# A three-helix minibinder against a Bacteroidota ASCH domain

A lone aspartate marked the site, the only charged residue in a short, largely hydrophobic helix of an ASCH domain-containing protein from Bacteroidota. This helix and the loops near it formed the target surface for a 64-residue minibinder. All structures and changes in binding described here were computed, not measured.

Target sequence: MKALSIKQPWASLIANGIKDIENRTWKTNFRGRIYIHASSKPASWNDLNSQQRKLVGISDCRQWDLYSAIIGEVDVIDCVINHESIWAEKISESDFQLSVILNVKPKPIYNWVLANAVFYDKPIFNVKGKLSFWEFEK

Starting binder sequence: QIDYFAIFIKRLKAEYDKAGGMTIRALEKAADEVKQQLLNEGMTNAEWAEVEALIPKRLKEAQQ

Co-folded model of the target and the binder:
């Protein structure tokens, strides 16, 4: 089955069903179930905005200290731009201000819509991640 | 007198090009980092306010 490597805390937020979007610079036509692989290196908790922090603070999210592990599964159900979710990285006219002044075209960002997340009681440890979608057995 | 707007734009463009392009969020983050570099190098908050005040004017010029 396909796996996707995701940095903590995003991987556990997805597996707990709290984060319903994965933001990527590449579009996908894939629809189906994937393994959630927590990569070896974390992202920063400082990347959460105030609205996201508030949601996390009232949520029952645990076990975000899992690395190099298959921690759960989720469905990829859509791939869109400017999704309404608080987890979607969006493109707006006000966000282009510096790109216009620099005369550059920013990279696109796609919102992969996620559903039916499952967090494993027993993660599969010592699994190295790969770029993009990759095949994991067991 | 130091042209902090020109320095800010030049360094930000260099970071953008070094990265091979950026998303909007990555660009905003890089801009904050360049601002902090300039503050650490002796730019004052008042001088940064002057840089910010030029942004609307330069945006109009770039869109023409």
């Amino acid at each position: 089955m396909k796996a996707l490597s995701i940095k903590q805390p995003w991987a556990s937020l997805i597996a707990n069903g709290i984060k319903d979007i994965e933001n990527r610079t590449w579009k996908t036509n894939f629809r189906g179930r994937i393994y959630i692989h927590a990569s070896s290196k974390p992202a920063s908790w400082n990347d959460l905005n105030s609205q996201q922090r508030k949601l996390v603070g009232i949520s029952d999210c645990r076990q975000w200290d899992l690395y190099s592990a298959i921690i759960g599964e989720v469905d990829v159900i859509d791939c869109v731009i400017n999704h309404e979710s608080i987890w979607a990285e969006k493109i707006s006219e006000s966000d282009f201000q510096l790109s216009v002044i620099l005369n550059v075209k920013p990279k696109p960002i796609y919102n992969w819509v996620l559903a039916n997340a499952v967090f494993y009681d027993k993660p599969i440890f010592n699994v190295k991640g790969k770029l993009s979608f990759w095949e994991f057995e067991k | 007198q130091i042209d902090y707007f020109a320095i800010f734009i030049k360094r930000l463009k260099a970071e953008y090009d070094k990265a091979g392009g950026m998303t909007i969020r990555a660009l905003e983050k890089a801009a904050d980092e360049v601002k902090q570099q300039l503050l650490n190098e002796g730019m004052t908050n008042a001088e940064w306010a002057e840089v910010e005040a030029l942004i609307p004017k330069r945006l109009k010029e770039a869109q023409q």

Each step applied one or more swaps to the baseline, the best design up to that point. Swaps were carried forward only when the variant outranked it.

## The hydrophobic face of helices 1 and 3

In the first step, K29T+L59E lowered the binder's predicted affinity. Binder K29 had formed a salt bridge with target D47, and L59, in helix 3, had rested against target Q97, V100 and I101. The variant could not be placed reliably. Either losing the salt bridge or putting a carboxylate beside nonpolar side chains could have been responsible.

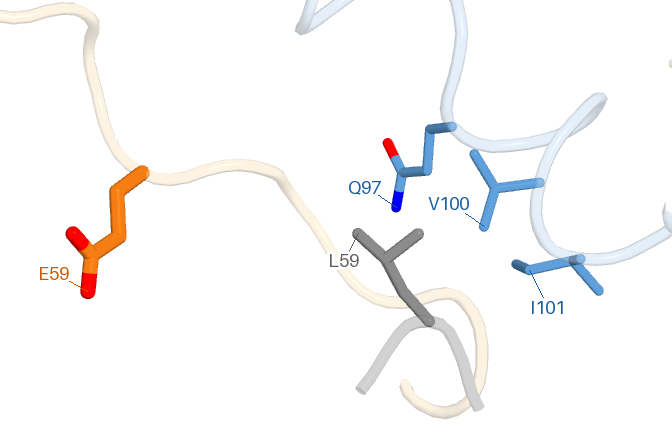
L59E is overlaid on the baseline pose, with the old side chain in gray, the new one in orange and target Q97, V100 and I101 in blue. These views use one predicted model apiece and draw its polar contacts as dashes; the text follows the consensus of the predictions, so the two can differ.

With I9D+M22L+I55T+Q63M, the complex was predicted to be less stable. Binder I9 had contacted target I101 and L102, and I55 had met target Q97 and I101. M22 had shared a backbone hydrogen bond with target K107, while Q63 had grazed target V100. No dependable pose emerged. The polar replacements for the isoleucines were plausible causes, although neither was isolated.

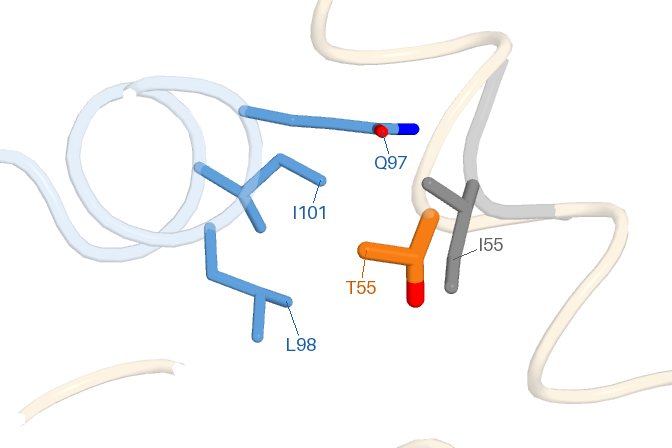
I55T is overlaid on the baseline pose beside target Q97, L98 and I101.

F5M+L12F was modelled as a probable impairment. In binder helix 1, F5 had brushed target I101 and L12 had lain against target L102. The variant's position was uncertain, but both swaps kept their nonpolar character, which suggested a problem of shape.

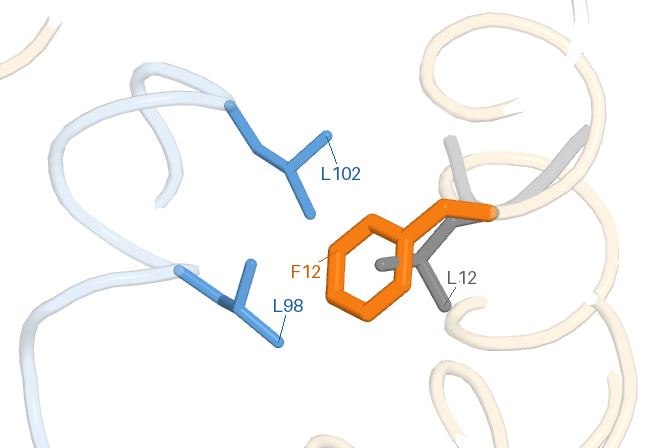
L12F is superimposed on the baseline pose near target L98 and L102.

Adding I9Q was expected to weaken binding. The isoleucine had sat against target I101 and L102, and the glutamine variant had no well-defined placement. An amide gives up hydrogen bonds to water on burial, and these aliphatic neighbours presumably offered nothing in return.

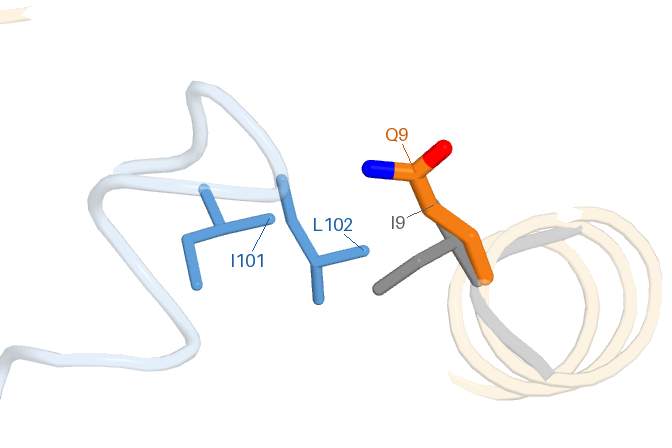
I9Q is laid onto the baseline pose beside target I101 and L102.

The L12F+A62E change decreased the computed affinity. Binder L12 had adjoined target L102, and A62 had lightly touched target V100 and I101; the new contacts could not be assigned. A second loss involving L12F cast suspicion on the bulkier ring, though the added charge could also have contributed.

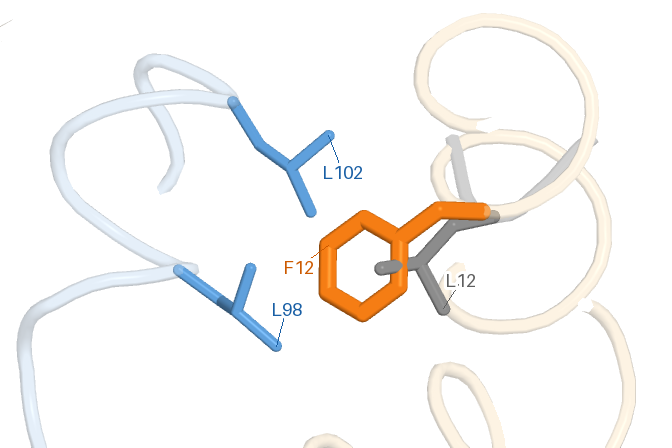
L12F is shown on the baseline pose with target L98 and L102.

Once the binder acquired Y16K, the modelled complex became less stable. The tyrosine had leaned on target V104 and hydrogen-bonded to the backbone of target K105. No trustworthy pose was obtained with lysine, which probably lacked the broad surface needed to cover this loop and also brought positive charge toward the target's own lysines.

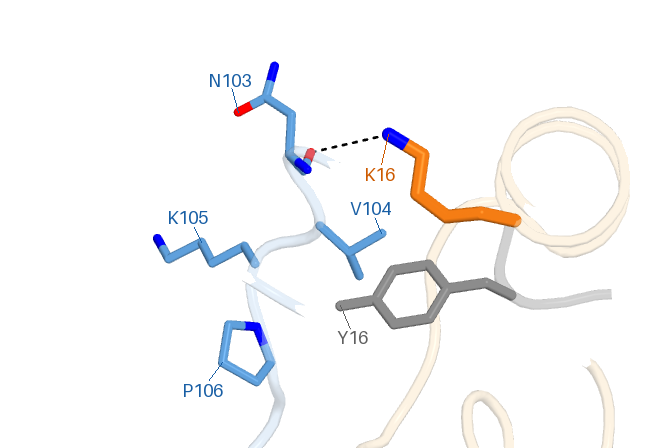
Y16K is shown with target N103, V104, K105 and P106.

L59A registered as a large predicted improvement. Leucine had contacted target Q97, V100 and I101, and alanine still reached Q97 and I101. Elsewhere, binder T23 gained contact with target K107, I55 with target L98 and R58 with target I101, while I9 lost its packing against target L102 and R25 against target E89. The smaller side chain may have let helix 3 settle closer to the target helix. This variant became the baseline.

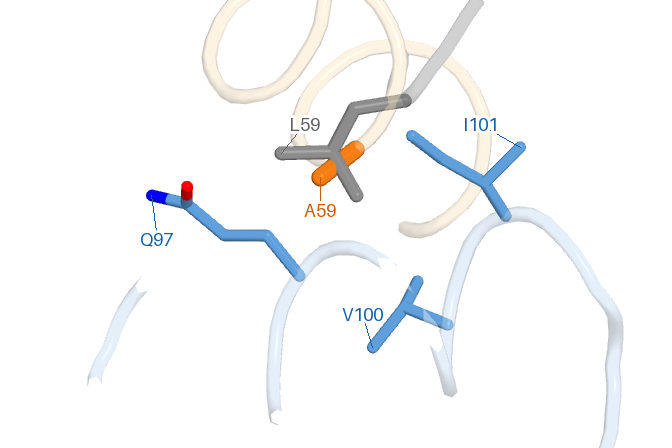
L59A is shown facing target Q97, V100 and I101.

## Helix 2, its preceding loop and the flanking contacts

Adding A31L made essentially no difference to predicted binding. Leucine, like alanine, only skimmed target L98, although binder P56 gained a contact with target Q97. The extra nonpolar surface apparently went unused, and the swap was not retained.

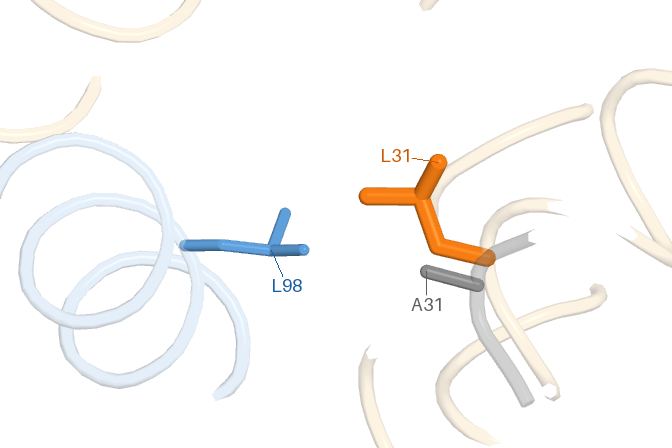
A31L is shown near target L98.

Within the binder, T23S+E28D increased the predicted affinity. T23 had pressed against target T25 and K107, whereas serine only brushed target P106 and K107. At position 28, both acids touched target D95 and placed like charges close together. The contacts did not explain the gain, and neither swap could be credited alone. Both entered the baseline.

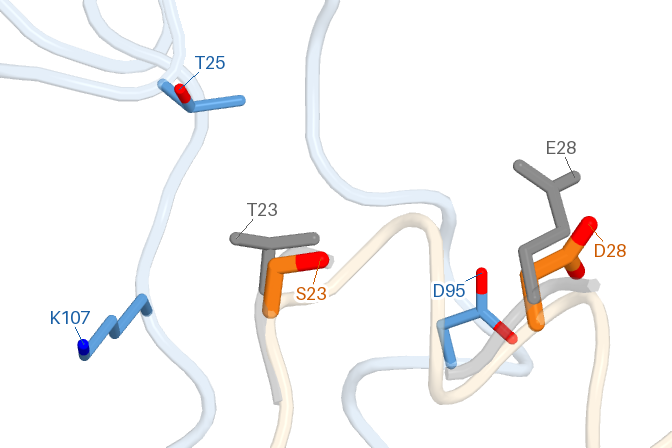
T23S and E28D are shown with target T25, D95 and K107.

With K13I+M22L+R25K+Q63I, the complex was computed to be far less stable. In the baseline, K13 met target L102, M22 bonded to the backbone of target K107, and Q63 lay on target V100. R25 formed a salt bridge with target E89 and rested on target I109. The variant had no reliable pose. Lysine kept the charge of R25 but may have lacked its reach, although any of the swaps could have contributed.

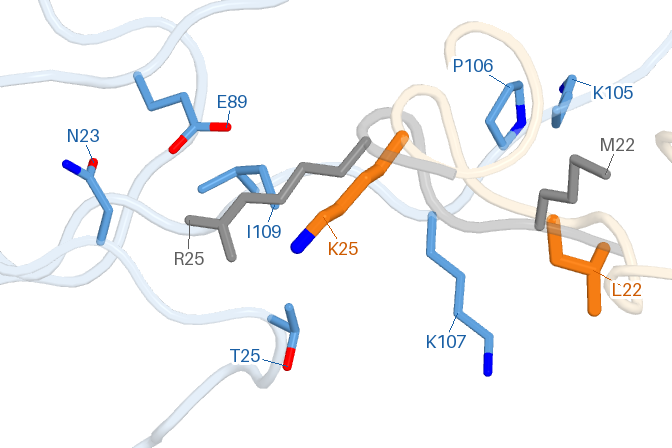
R25K and M22L are overlaid on the baseline pose near target residues including T25, E89, K107 and I109.

I24M+D32H was a probable wash in the predictions and was set aside. Methionine kept the isoleucine's contacts with target I91, D95, P106 and P108 and its backbone hydrogen bond to target K107, while exchanging target I109 for F96. Neither residue at position 32 steadily engaged the target. Binder L27 gained contact with target L98 and S99, and F5 lost target I101, so the changes may have cancelled.

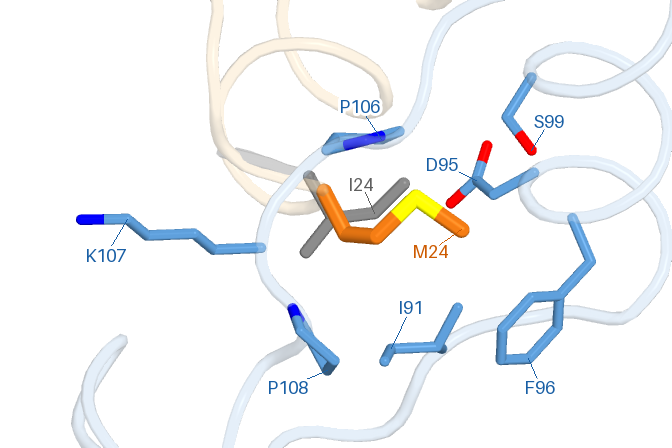
I24M is shown among target residues including I91, D95, F96 and P106.

Introducing I24F was expected to leave binding about the same. The ring reached target F96 and S99 in place of P108 and I109, keeping the other contacts and the backbone bond, while binder R25 lost target I109. This pocket appeared to accept several large nonpolar shapes.

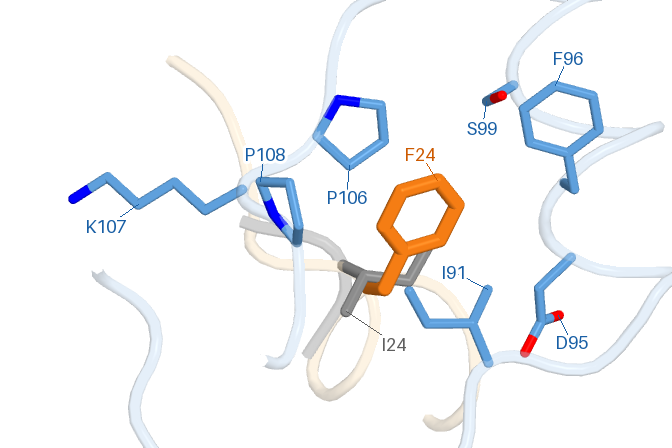
I24F is shown among target residues including I91, F96, S99 and P106.

The Q63G change did not appreciably alter the modelled affinity. Glutamine had lain against target V100, which glycine scarcely reached, and binder F5 lost contact with target I101. The glutamine, at the very end of helix 3, therefore seemed to contribute little.

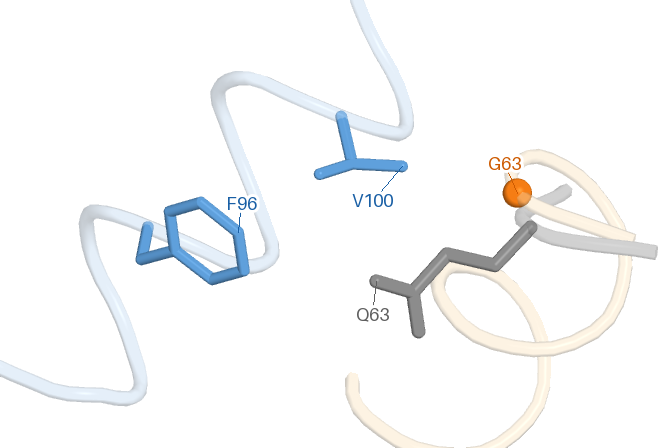
Q63G is shown beside target F96 and V100.

When the binder took on S23W, the predicted complex was less stable. Tryptophan lay against target T25 and K107, where serine had made only glancing contacts, but binder I24 and R25 both lost target I109. The bulky indole may have gained its contacts by displacing these neighbours.

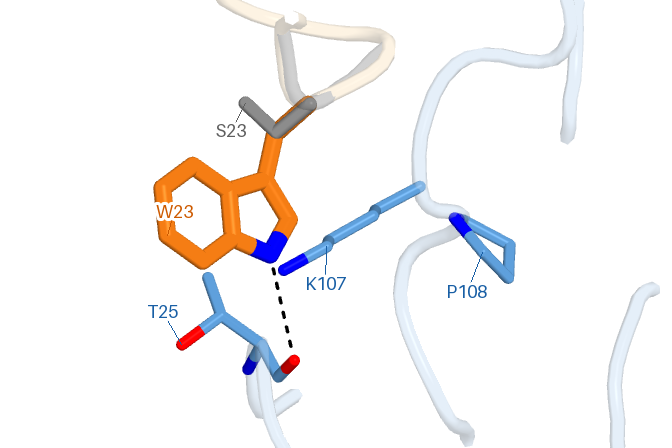
S23W is shown with target T25, K107 and P108.

L27A+A59L amounted to a large predicted impairment. Binder L27 had lightly touched target D95, S99, L102 and P106, while A59 in this baseline fitted against target Q97, V100 and I101. The variant could not be positioned with confidence. Reversing L59A probably crowded the helices again, though a cost from shortening L27 could not be excluded.

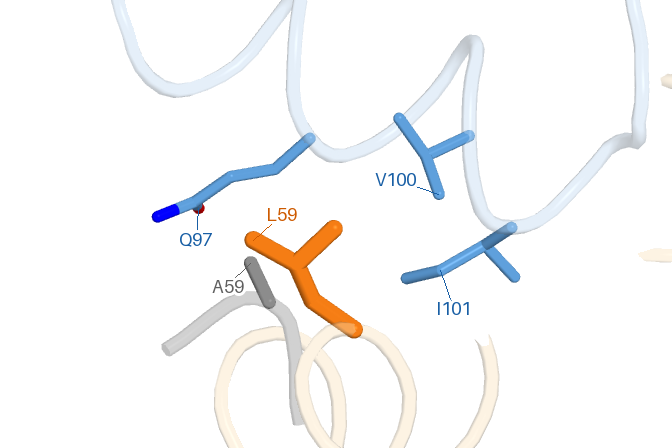
A59L is shown facing target Q97, V100 and I101.

Adding I24M+D28K+A62Q+Q63R was predicted to tighten binding. Where D28 had faced target D95 with a like charge, K28 formed a salt bridge to it, hydrogen-bonded to the backbone of target K90 and touched target I109. M24 again reached target F96, Q62 met target V100 more fully than alanine had, and R63 kept the contact with that valine. Binder S23 and R25 gained target T25, and R25 bonded to the backbone of target N23, while F5 lost target I101.

Replacing repulsion with attraction was the most plausible explanation, especially as I24M had earlier been part of a neutral pair, but no variant isolated D28K. All four swaps entered the baseline.

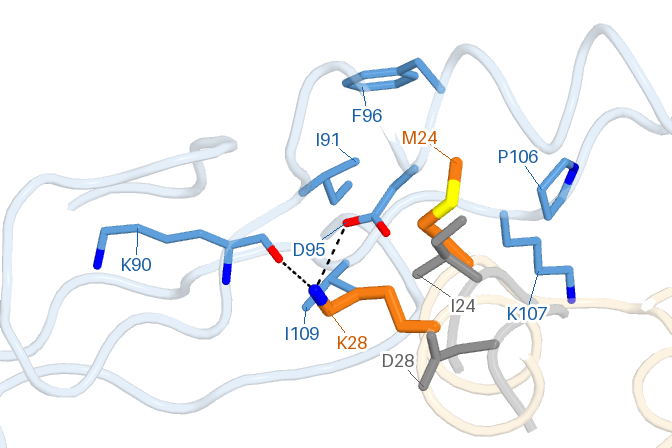
I24M and D28K are shown with target residues including K90, D95, F96 and I109.

## Contacts on either side of the target helix

The P56Y swap reduced the computed affinity. Proline had only grazed target Q97, whereas tyrosine lay against it, and binder R63 gained a salt bridge with target E93. Across the interface, however, binder Y16 lost target P106, and R25 lost target N23 and T25. The ring may have tilted the binder away from the target's loops.

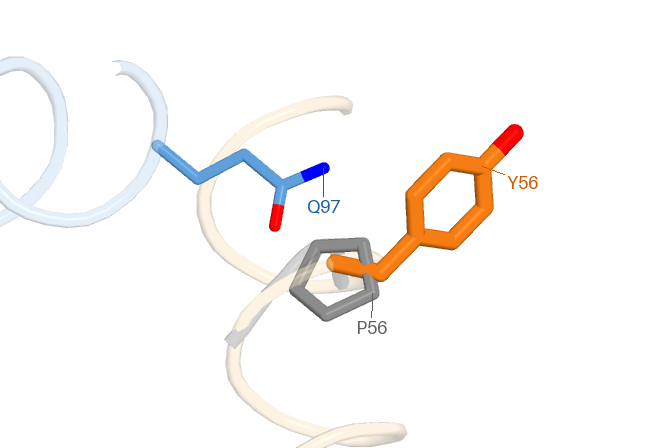
P56Y is shown beside target Q97.

With M24F+R25K+K28S+Q62A, the complex was expected to be less stable. F24 still occupied the nonpolar pocket. K25 retained the salt bridge to target E89 but lost target N23 and T25, and S28 offered only a hydrogen bond to target D95. A62 made slighter contact with target V100, while binder S23 lost target T25 and L27 lost target L98 and S99. Since phenylalanine had been tolerated at position 24, the thinner polar network was a likely, though unproven, cause.

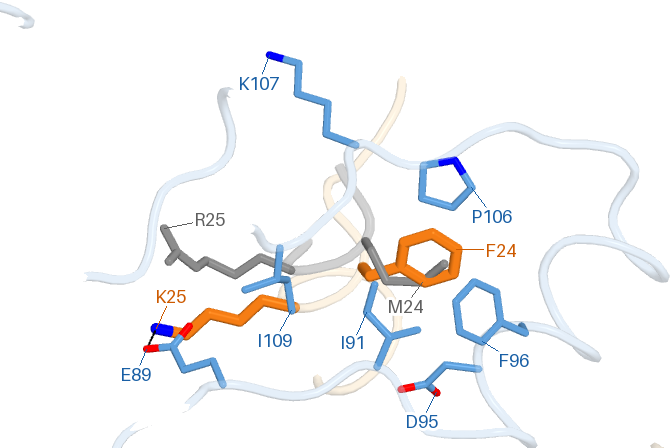
M24F and R25K are shown with target residues including E89, I91, F96 and I109.

F8L was modelled as a probable impairment. The phenylalanine had rested on target L98, which leucine hardly reached. Binder F5 gained packing against target I101, R25 against target E89 and L27 against target L102, but Y16 lost target P106, R25 lost target T25 and L27 lost target L98. The ring seemed to support the fit around L98, and the baseline kept it.

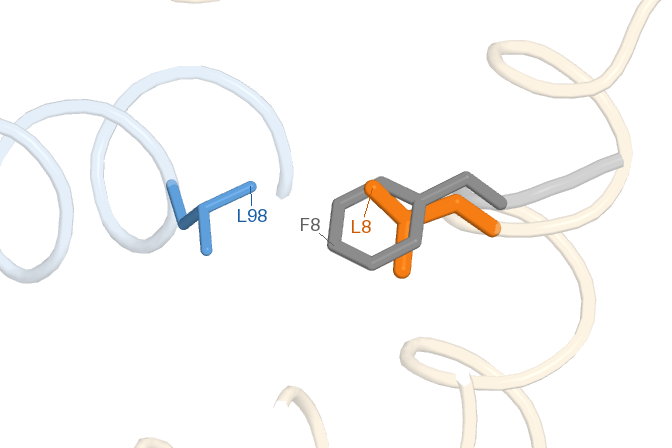
F8L is shown beside target L98.

## The interface as a whole

The best design arose in step 16 and ranked far above the start in predicted binding. It differed from the starting binder by T23S+I24M+E28K+L59A+A62Q+Q63R.

Final binder sequence: QIDYFAIFIKRLKAEYDKAGGMSMRALKKAADEVKQQLLNEGMTNAEWAEVEALIPKRAKEQRQ

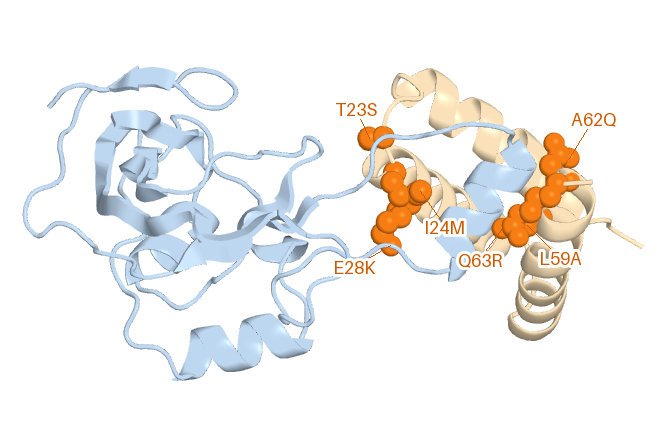
The final complex is shown with the target in pale blue, the binder in pale orange and the side chains that differ from the start as orange spheres.

The predictions favored a close nonpolar fit around target L98, I101 and L102, supplied by binder F8, I9, L12, L27 and I55, with Y16 covering target V104 and P106. The clearest single preference was for a small residue, alanine, at binder position 59. Along the target's loops, the backbones of binder residues 22 and 24 paired with target K107, and position 24 accepted isoleucine, methionine or phenylalanine. The favored design also met target E89 with binder R25 and target D95 with binder K28, although the evidence for both came from combined swaps.

The predictions argued against a polar residue at binder position 9, against replacing F8 with leucine or Y16 with lysine, and against bulky side chains at positions 23, 56 and 59, and possibly 12. Overall, they favored large nonpolar side chains where the target had room, a small one where the helices met, and positive charge opposite the site's acidic residues.